Side-chain replacements in a minibinder against AmpD

The target was the 1,6-anhydro-N-acetylmuramyl-L-alanine amidase AmpD from Pseudomonadota.

Target sequence: MKLDRSSQLINGIQQISSPNFDNRPSGMEPEVIIIHAISLPPGIYGGNYIESLFCNTLDHQAHEYFAHLEGLKVSSHLLIRRDGSVVQFVPLDKRAWHAGVSQCLGRDRVNDFSIGIELVGCDEDQFEEDQYESLSMLIELLLQEYPKIDRSRIFGHSEIAPGRKTDPGPKFDWSRVR

Starting minibinder: QLSPEEEEALRELEELARELYELVEEAGEEGLSSAQKREIAVRHAEILRRGSSAGFYRRARRYRILVYEALREDEQDF

A model of the two together, with the target as the first chain:
Amino acid sequence: MKLDRSSQLINGIQQISSPNFDNRPSGMEPEVIIIHAISLPPGIYGGNYIESLFCNTLDHQAHEYFAHLEGLKVSSHLLIRRDGSVVQFVPLDKRAWHAGVSQCLGRDRVNDFSIGIELVGCDEDQFEEDQYESLSMLIELLLQEYPKIDRSRIFGHSEIAPGRKTDPGPKFDWSRVR
Amino acid sequence: QLSPEEEEALRELEELARELYELVEEAGEEGLSSAQKREIAVRHAEILRRGSSAGFYRRARRYRILVYEALREDEQDF
Repeated sequence: MKLDRSSQLINGIQQISSPNFDNRPSGMEPEVIIIHAISLPPGIYGGNYIESLFCNTLDHQAHEYFAHLEGLKVSSHLLIRRDGSVVQFVPLDKRAWHAGVSQCLGRDRVNDFSIGIELVGCDEDQFEEDQYESLSMLIELLLQEYPKIDRSRIFGHSEIAPGRKTDPGPKFDWSRVR
Repeated sequence: QLSPEEEEALRELEELARELYELVEEAGEEGLSSAQKREIAVRHAEILRRGSSAGFYRRARRYRILVYEALREDEQDF
């Protein structure tokens, strides 16, 4: 993995361009990493529903849960699938829409200064070793490329949105990233 | 048909929407405070977790739209 600094795209991983991003506030750089977990439908892995959600192409009639997602405009920078394969949706210097109403290090609007990484998973399952290996490689790359990030600045969605979000959940092994 | 708990959750969503409307009117040009946004987001999420049927999701969707518009689009998540 190597960052193309002009495009802010990572070479050697799949690229799926999401329209769900905008500019960070002027002068703002990535300062924190937010770890998420996602499965669509909940608890079910497979298909490309996550990619479709992030690209506004989800068939909301494909499953009864998807009716709730109609009109939702969300994205993450990166997704790590169960086999450890990585997808990038948003250039790292752009603002992805992943954190929601949030606070981190006493600051609101965590999307403005964060990189969002989704792991395919749920609260009930362990994450795969291949996912942790890919995540470790991504974190090393991000630490090298964004000087404001360090291992004390890696948080779960549950930590920045307590009471509202639970991901990456109780089975995520924080010793693998901190 | 919706379960009794799902019917109650929908009534609570409707009440949340009324409270949100009043809060937005009171806030005026400045909009909601960060603390108000966090409280509303937590309450909305707590209520949504009480239902799981397709019928519930369809009826809850309009309240999700109202809440997200009041909290701004760039503050959405999944």

All structures and binding effects here were computed rather than measured, so they may be mistaken.

The first candidate combined R38→N, A45→W, Q76→M and F78→M. Binder R38 had formed a salt bridge with target D108, A45 had touched target R164, and Q76 had hydrogen-bonded to the target's K73 and G100 backbone. Binder F78 had nestled among target I38, L40, L53, Y65, L69 and L72. The short version: likely worse binding. The binder shifted, losing the D108 bridge and the K73 hydrogen bond, and M78 packed only against target I38, L53 and V74. Methionine probably filled that hydrophobic pocket less well, though any of the replacements could have contributed.

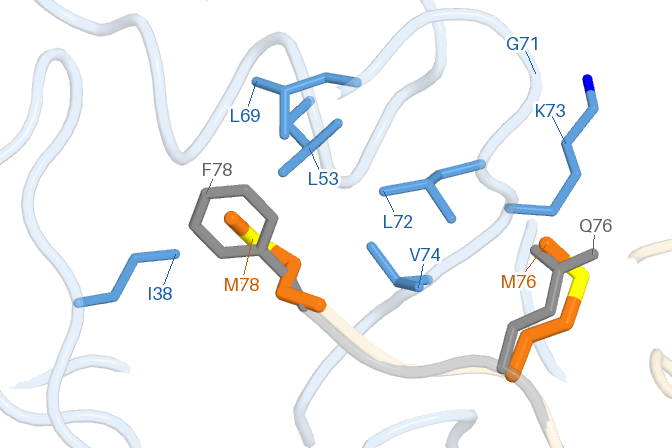
F78→M and Q76→M near target I38, L53, L72 and V74, with old side chains gray, new ones orange and target residues blue. Each close-up shows one of several predicted models, with close polar atoms joined by dashes; only those that persist from model to model count as bonds in the text.

Again from the starting design came R38→Y, A41→L and E46→L in helix 2, with Q76→F in the tail. Binder R38 and A41 had rested on target V101, Q76 on target L72, and E46 had lacked a steady partner. Following these replacements, predicted binding was greatly reduced. Y38 hydrogen-bonded to the target's P162 backbone and L41 reached target R164, but the D108 bridge vanished and F76 only grazed its neighbours. The added bulk apparently could not make up for the lost polar contacts.

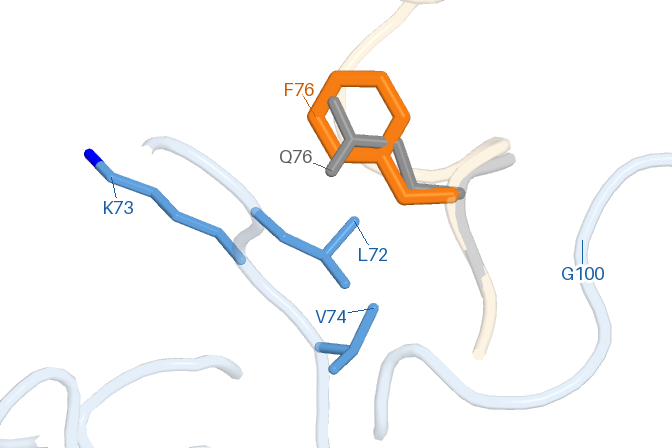
Q76→F beside target L72, K73, V74 and G100.

The next candidate paired L20→V, in helix 1 away from the interface, with L71→F, where leucine had leaned on target V101. The target was expected to be bound better than by the starting design, and both replacements were kept. F71 still met V101, perhaps covering that hydrophobic side chain more fully, although its effect was not separated from that of V20.

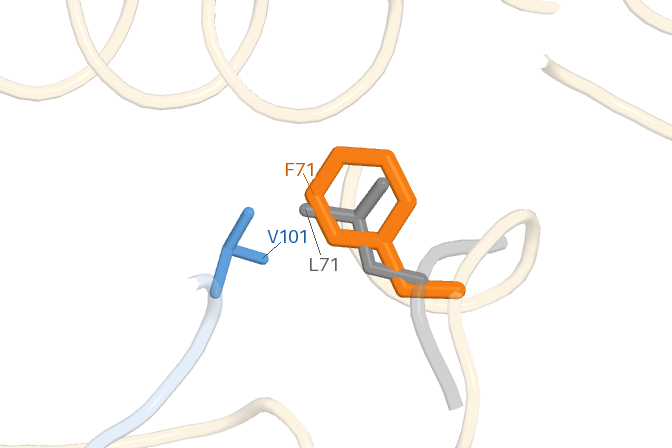
L71→F against target V101.

Then came A41→E and A60→M. Binder A41 had sat against target V101, while A60 had just brushed target H68. With this pair, modelled binding weakened sharply. E41 touched target V101 and R164 without forming a salt bridge, M60 found no lasting partner, and binder R38 came off V101. Since leucine at 41 had also appeared in a much poorer candidate, room there may have been limited.

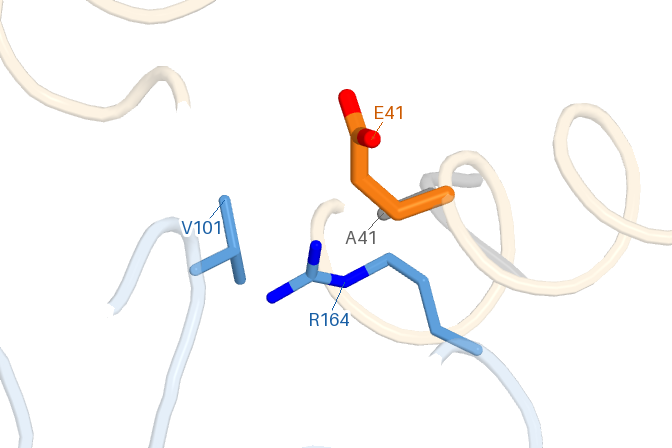
A41→E beside target V101 and R164.

E73→P and Q76→I both altered the tail, where E73 had no regular target contact and Q76 by now only lay against target L72. The predicted interface was more stable, making this the best design so far. P73 made no steady contact either, and I76 merely skimmed target L72, V74, W97 and G100. The contacts did not explain the gain, though proline may have stiffened the tail in a useful shape.

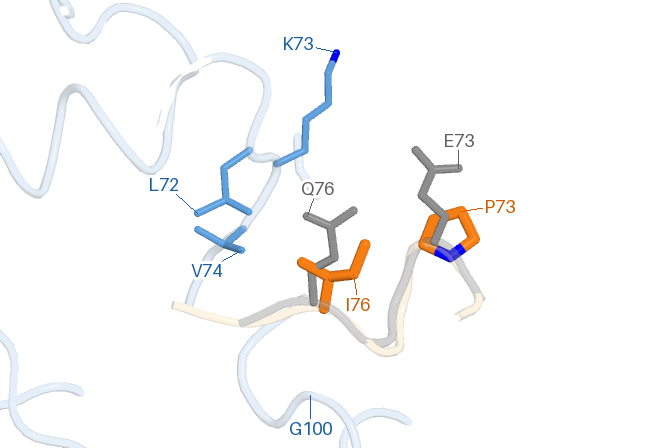
Q76→I and E73→P near target L72, K73, V74 and G100.

Another candidate brought E39→R, V42→Q, A54→P and the reversal I76→Q. Binder E39 had been free of the target, V42 had touched target G163, A54 had touched target E64, and I76 had made only glancing contacts. In short, binding was likely better, and all four were carried forward. Q42 and P54 kept the same partners, and Q76 settled back on target L72. Elsewhere, binder R61 gained a salt bridge with target E70, and D74 gained packing on target W97. The benefit may therefore have been indirect, with no single replacement clearly responsible.

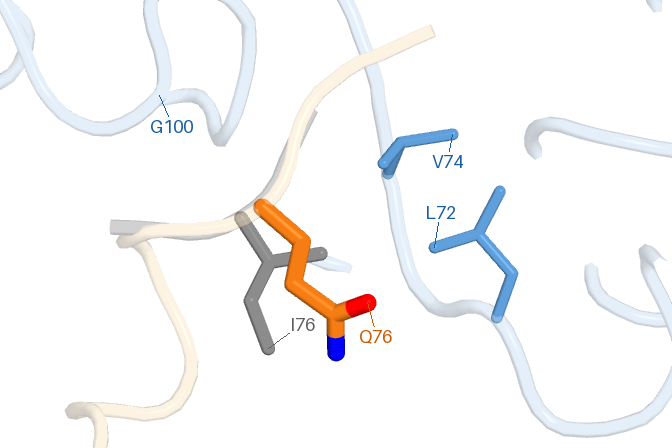
I76→Q beside target L72, V74 and G100.

R72→Y and D74→N came next. Binder R72 had lain near the like charges of target R95 and R109, while D74 had formed salt bridges with both. Following the pair, computed binding was severely reduced. The binder could not be placed reliably, so its new contacts were unknown. Asparagine resembles aspartate in size but lacks its charge, suggesting that losing the bridges outweighed any relief from repulsion.

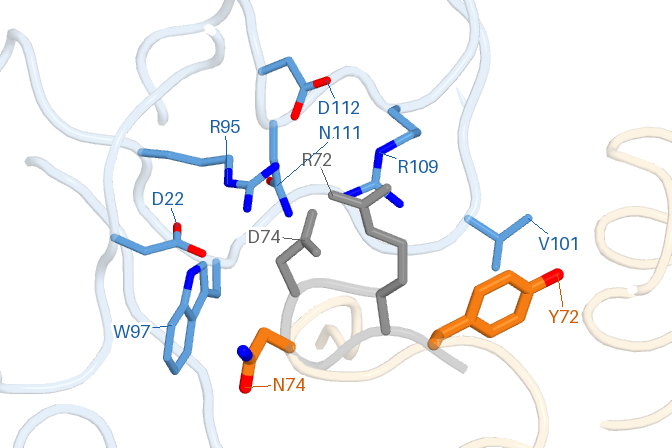
D74→N and R72→Y with target R95, W97, R109 and N111.

L10→I in helix 1 and A70→G in the tail changed binder residues that had no persistent target contacts. The target was predicted to be bound less well than by the best design so far. Neither new residue engaged it, yet binder A45 lost its packing on target R164, as did D74 on target R95. Glycine's flexibility may have loosened the start of the tail.

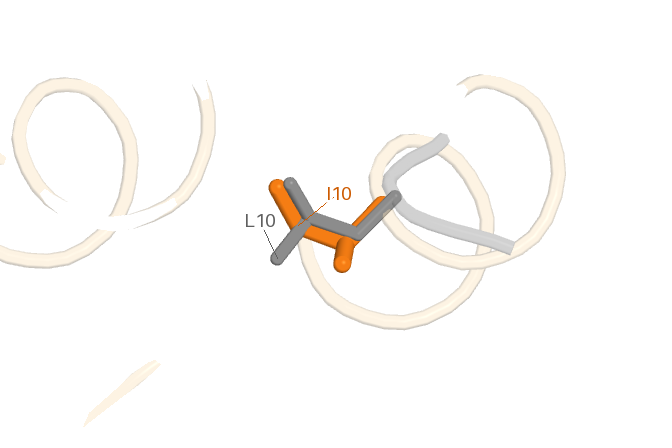
L10→I, with no target residue near enough to draw.

A further candidate carried Q42→Y, R64→Q, P73→W and D74→Y. Binder Q42 had touched target G163, R64 had hydrogen-bonded to the target's H68 and E70 backbone, P73 had grazed target K73 and W97, and D74 had bridged target R95 and R109. With these replacements, predicted binding weakened drastically. No dependable binding geometry emerged. Removing the aspartate at 74 was again a plausible cause, alongside the loss of arginine's reach and proline's rigidity.

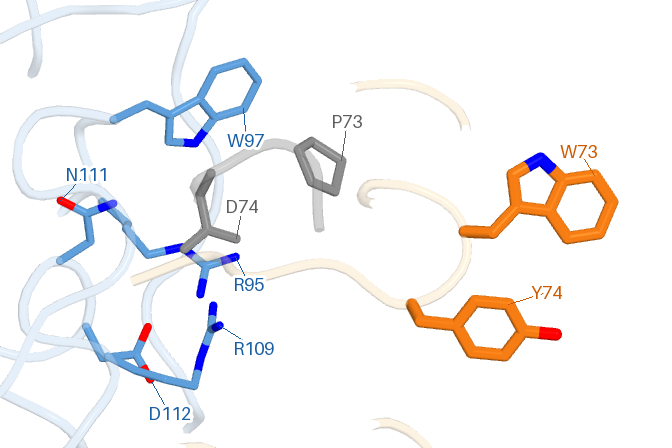
D74→Y and P73→W overlaid on the earlier design's pose, near target R95, W97 and R109.

Q36→E, Q42→L, I65→E and Q76→I were tried together. Binder Q36 and I65 had lacked steady partners, while Q42 had met target G163 and Q76 target L72. The modelled interface was plausibly as stable as before, and the set was not adopted. L42 reached target R164 as well, I76 sat loosely, and small contacts came and went elsewhere. Positions 42 and 76 seemed to tolerate these aliphatic side chains, unless opposing effects cancelled.

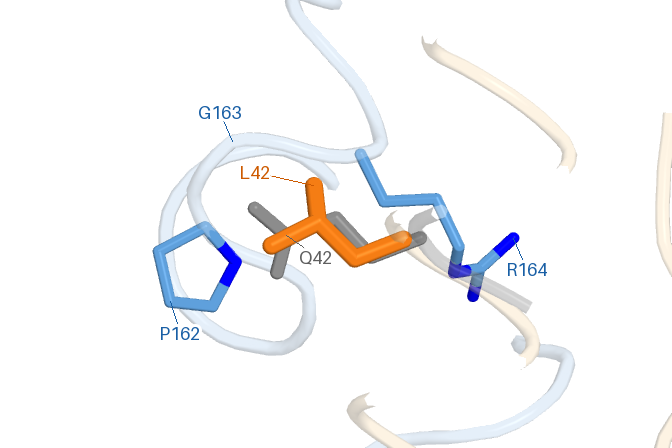
Q42→L beside target P162, G163 and R164.

Next were Y57→F and D77→L. Binder Y57, in helix 3, had rested on target Y65 and H68, while D77 had made a hydrogen bond to target H157 and a salt bridge with target R164. The short version here: likely far worse binding. The binder's placement became uncertain. Leucine can make neither polar interaction, so it was a stronger suspect than the loss of tyrosine's hydroxyl, though neither was tested alone.

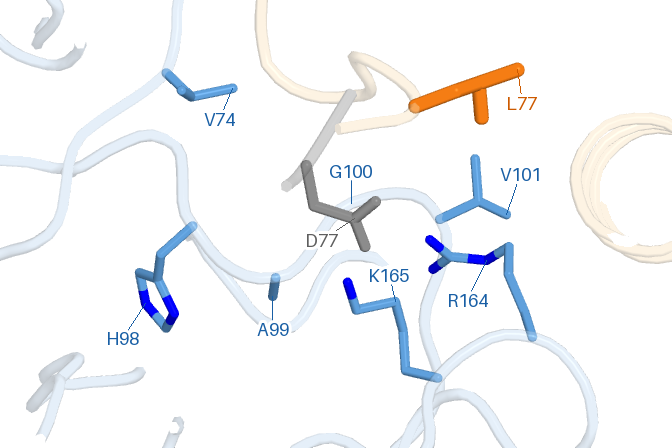
D77→L overlaid on the earlier design's pose, near target A99, G100 and R164.

The following candidate held A41→V, A45→W, Y57→Q and D74→T. The binder's alanines had touched target V101 and R164 respectively, Y57 had covered target Y65 and H68, and D74 had paired with target R95 and R109. After these replacements, expected binding was greatly reduced, with no trustworthy arrangement to inspect. The missing aspartate, the lost tyrosine and crowding along helix 2 could all have mattered.

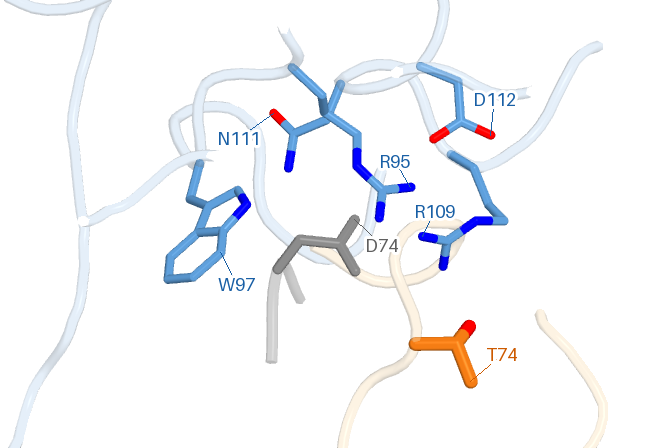
D74→T overlaid on the earlier design's pose, near target R95, W97 and R109.

R61→K and E75→D each preserved charge. Binder R61 had held target E70 through a salt bridge and a hydrogen bond to its backbone, and E75 had bridged to target R109. The target was expected to be bound less well than by the best design so far. K61 kept the bridge but lost the hydrogen bond, while D75 kept its backbone pairing with target V101 but lost the R109 bridge. Length and shape seemed to count as well as charge, since the shorter side chains probably could not reach as far.

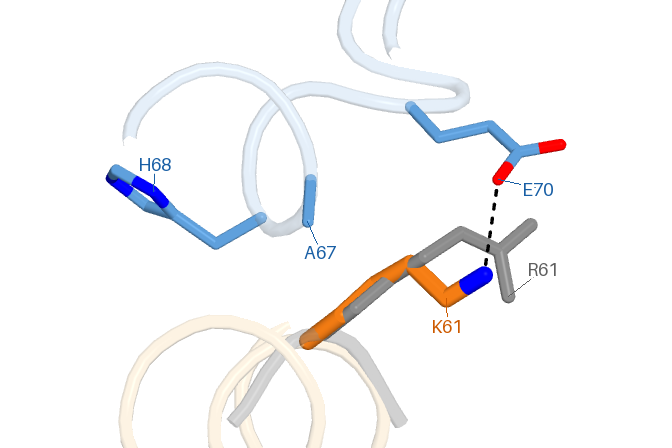
R61→K beside target A67, H68 and E70.

Y57→K, R64→P, D74→E and Q76→K made up the next candidate. Binder Y57 had lain on target Y65 and H68, R64 had bonded to the target's H68 and E70 backbone, D74 had bridged target R95 and R109, and Q76 had touched target L72. With these four, computed binding weakened sharply, and no convincing complex formed. Proline likely disrupted helix 3 and could not supply arginine's hydrogen bonds. Glutamate kept the charge at 74 but may have been too long, though its effect was not isolated.

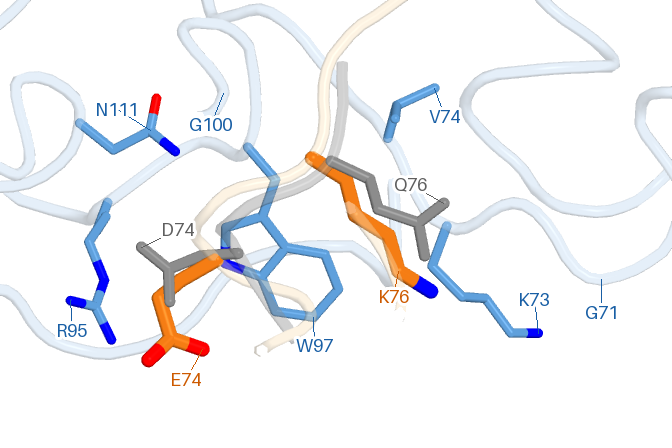
D74→E and Q76→K near target K73, R95, W97 and N111.

R58→K and R61→W both lay in helix 3, where R58 had brushed target A67 and R61 had engaged target H68 and E70. The modelled interface was plausibly less stable. K58 still grazed A67, and W61 retained the packing and the hydrogen bond but not the salt bridge. Together with R61→K, this suggested that arginine suited the site by supplying both polar interactions, although each candidate had a second replacement.

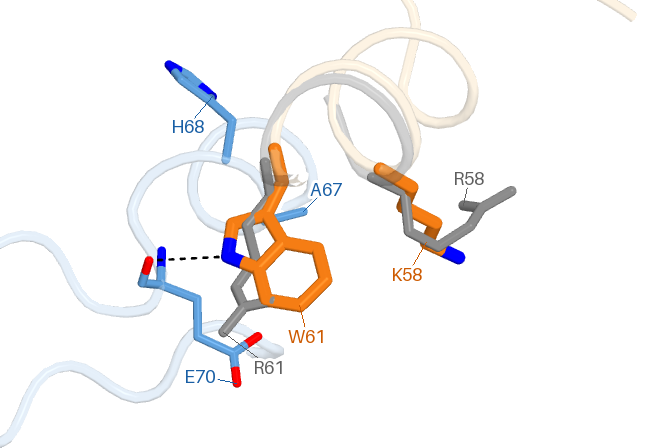
R61→W and R58→K beside target A67, H68 and E70.

The best design overall carried L20→V, E39→R, V42→Q, A54→P, L71→F and E73→P, and was predicted to bind far better than the start.

Final minibinder: QLSPEEEEALRELEELAREVYELVEEAGEEGLSSAQKRRIAQRHAEILRRGSSPGFYRRARRYRILVYEAFRPDEQDF

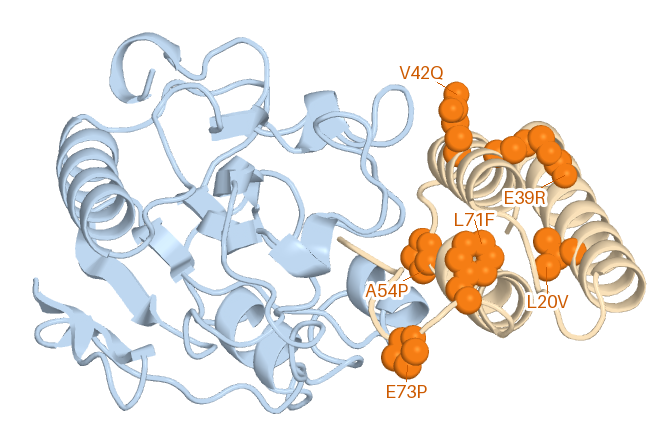
The whole final complex, with the target pale blue, the binder pale orange and side chains that differ from the start as orange spheres.

The predictions favored an acidic binder tail with an aromatic tip: aspartate at 74 for target R95 and R109, glutamate at 75 to reach R109, aspartate at 77 for target H157 and R164, and phenylalanine at 78 for the hydrophobic pocket. In helix 3 they favored tyrosine at 57 and arginines at 61 and 64, facing the target's Y65 to L72 stretch. Around target V101, D108 and R164, they favored arginine at 38, alanines at 41 and 45, and phenylalanine at 71. Because replacements always came in groups, each preference remained an inference. The changes to avoid appeared to be replacing binder Y57, R64, D74 or D77, enlarging the two alanines, giving up salt bridges, and putting proline inside helix 3.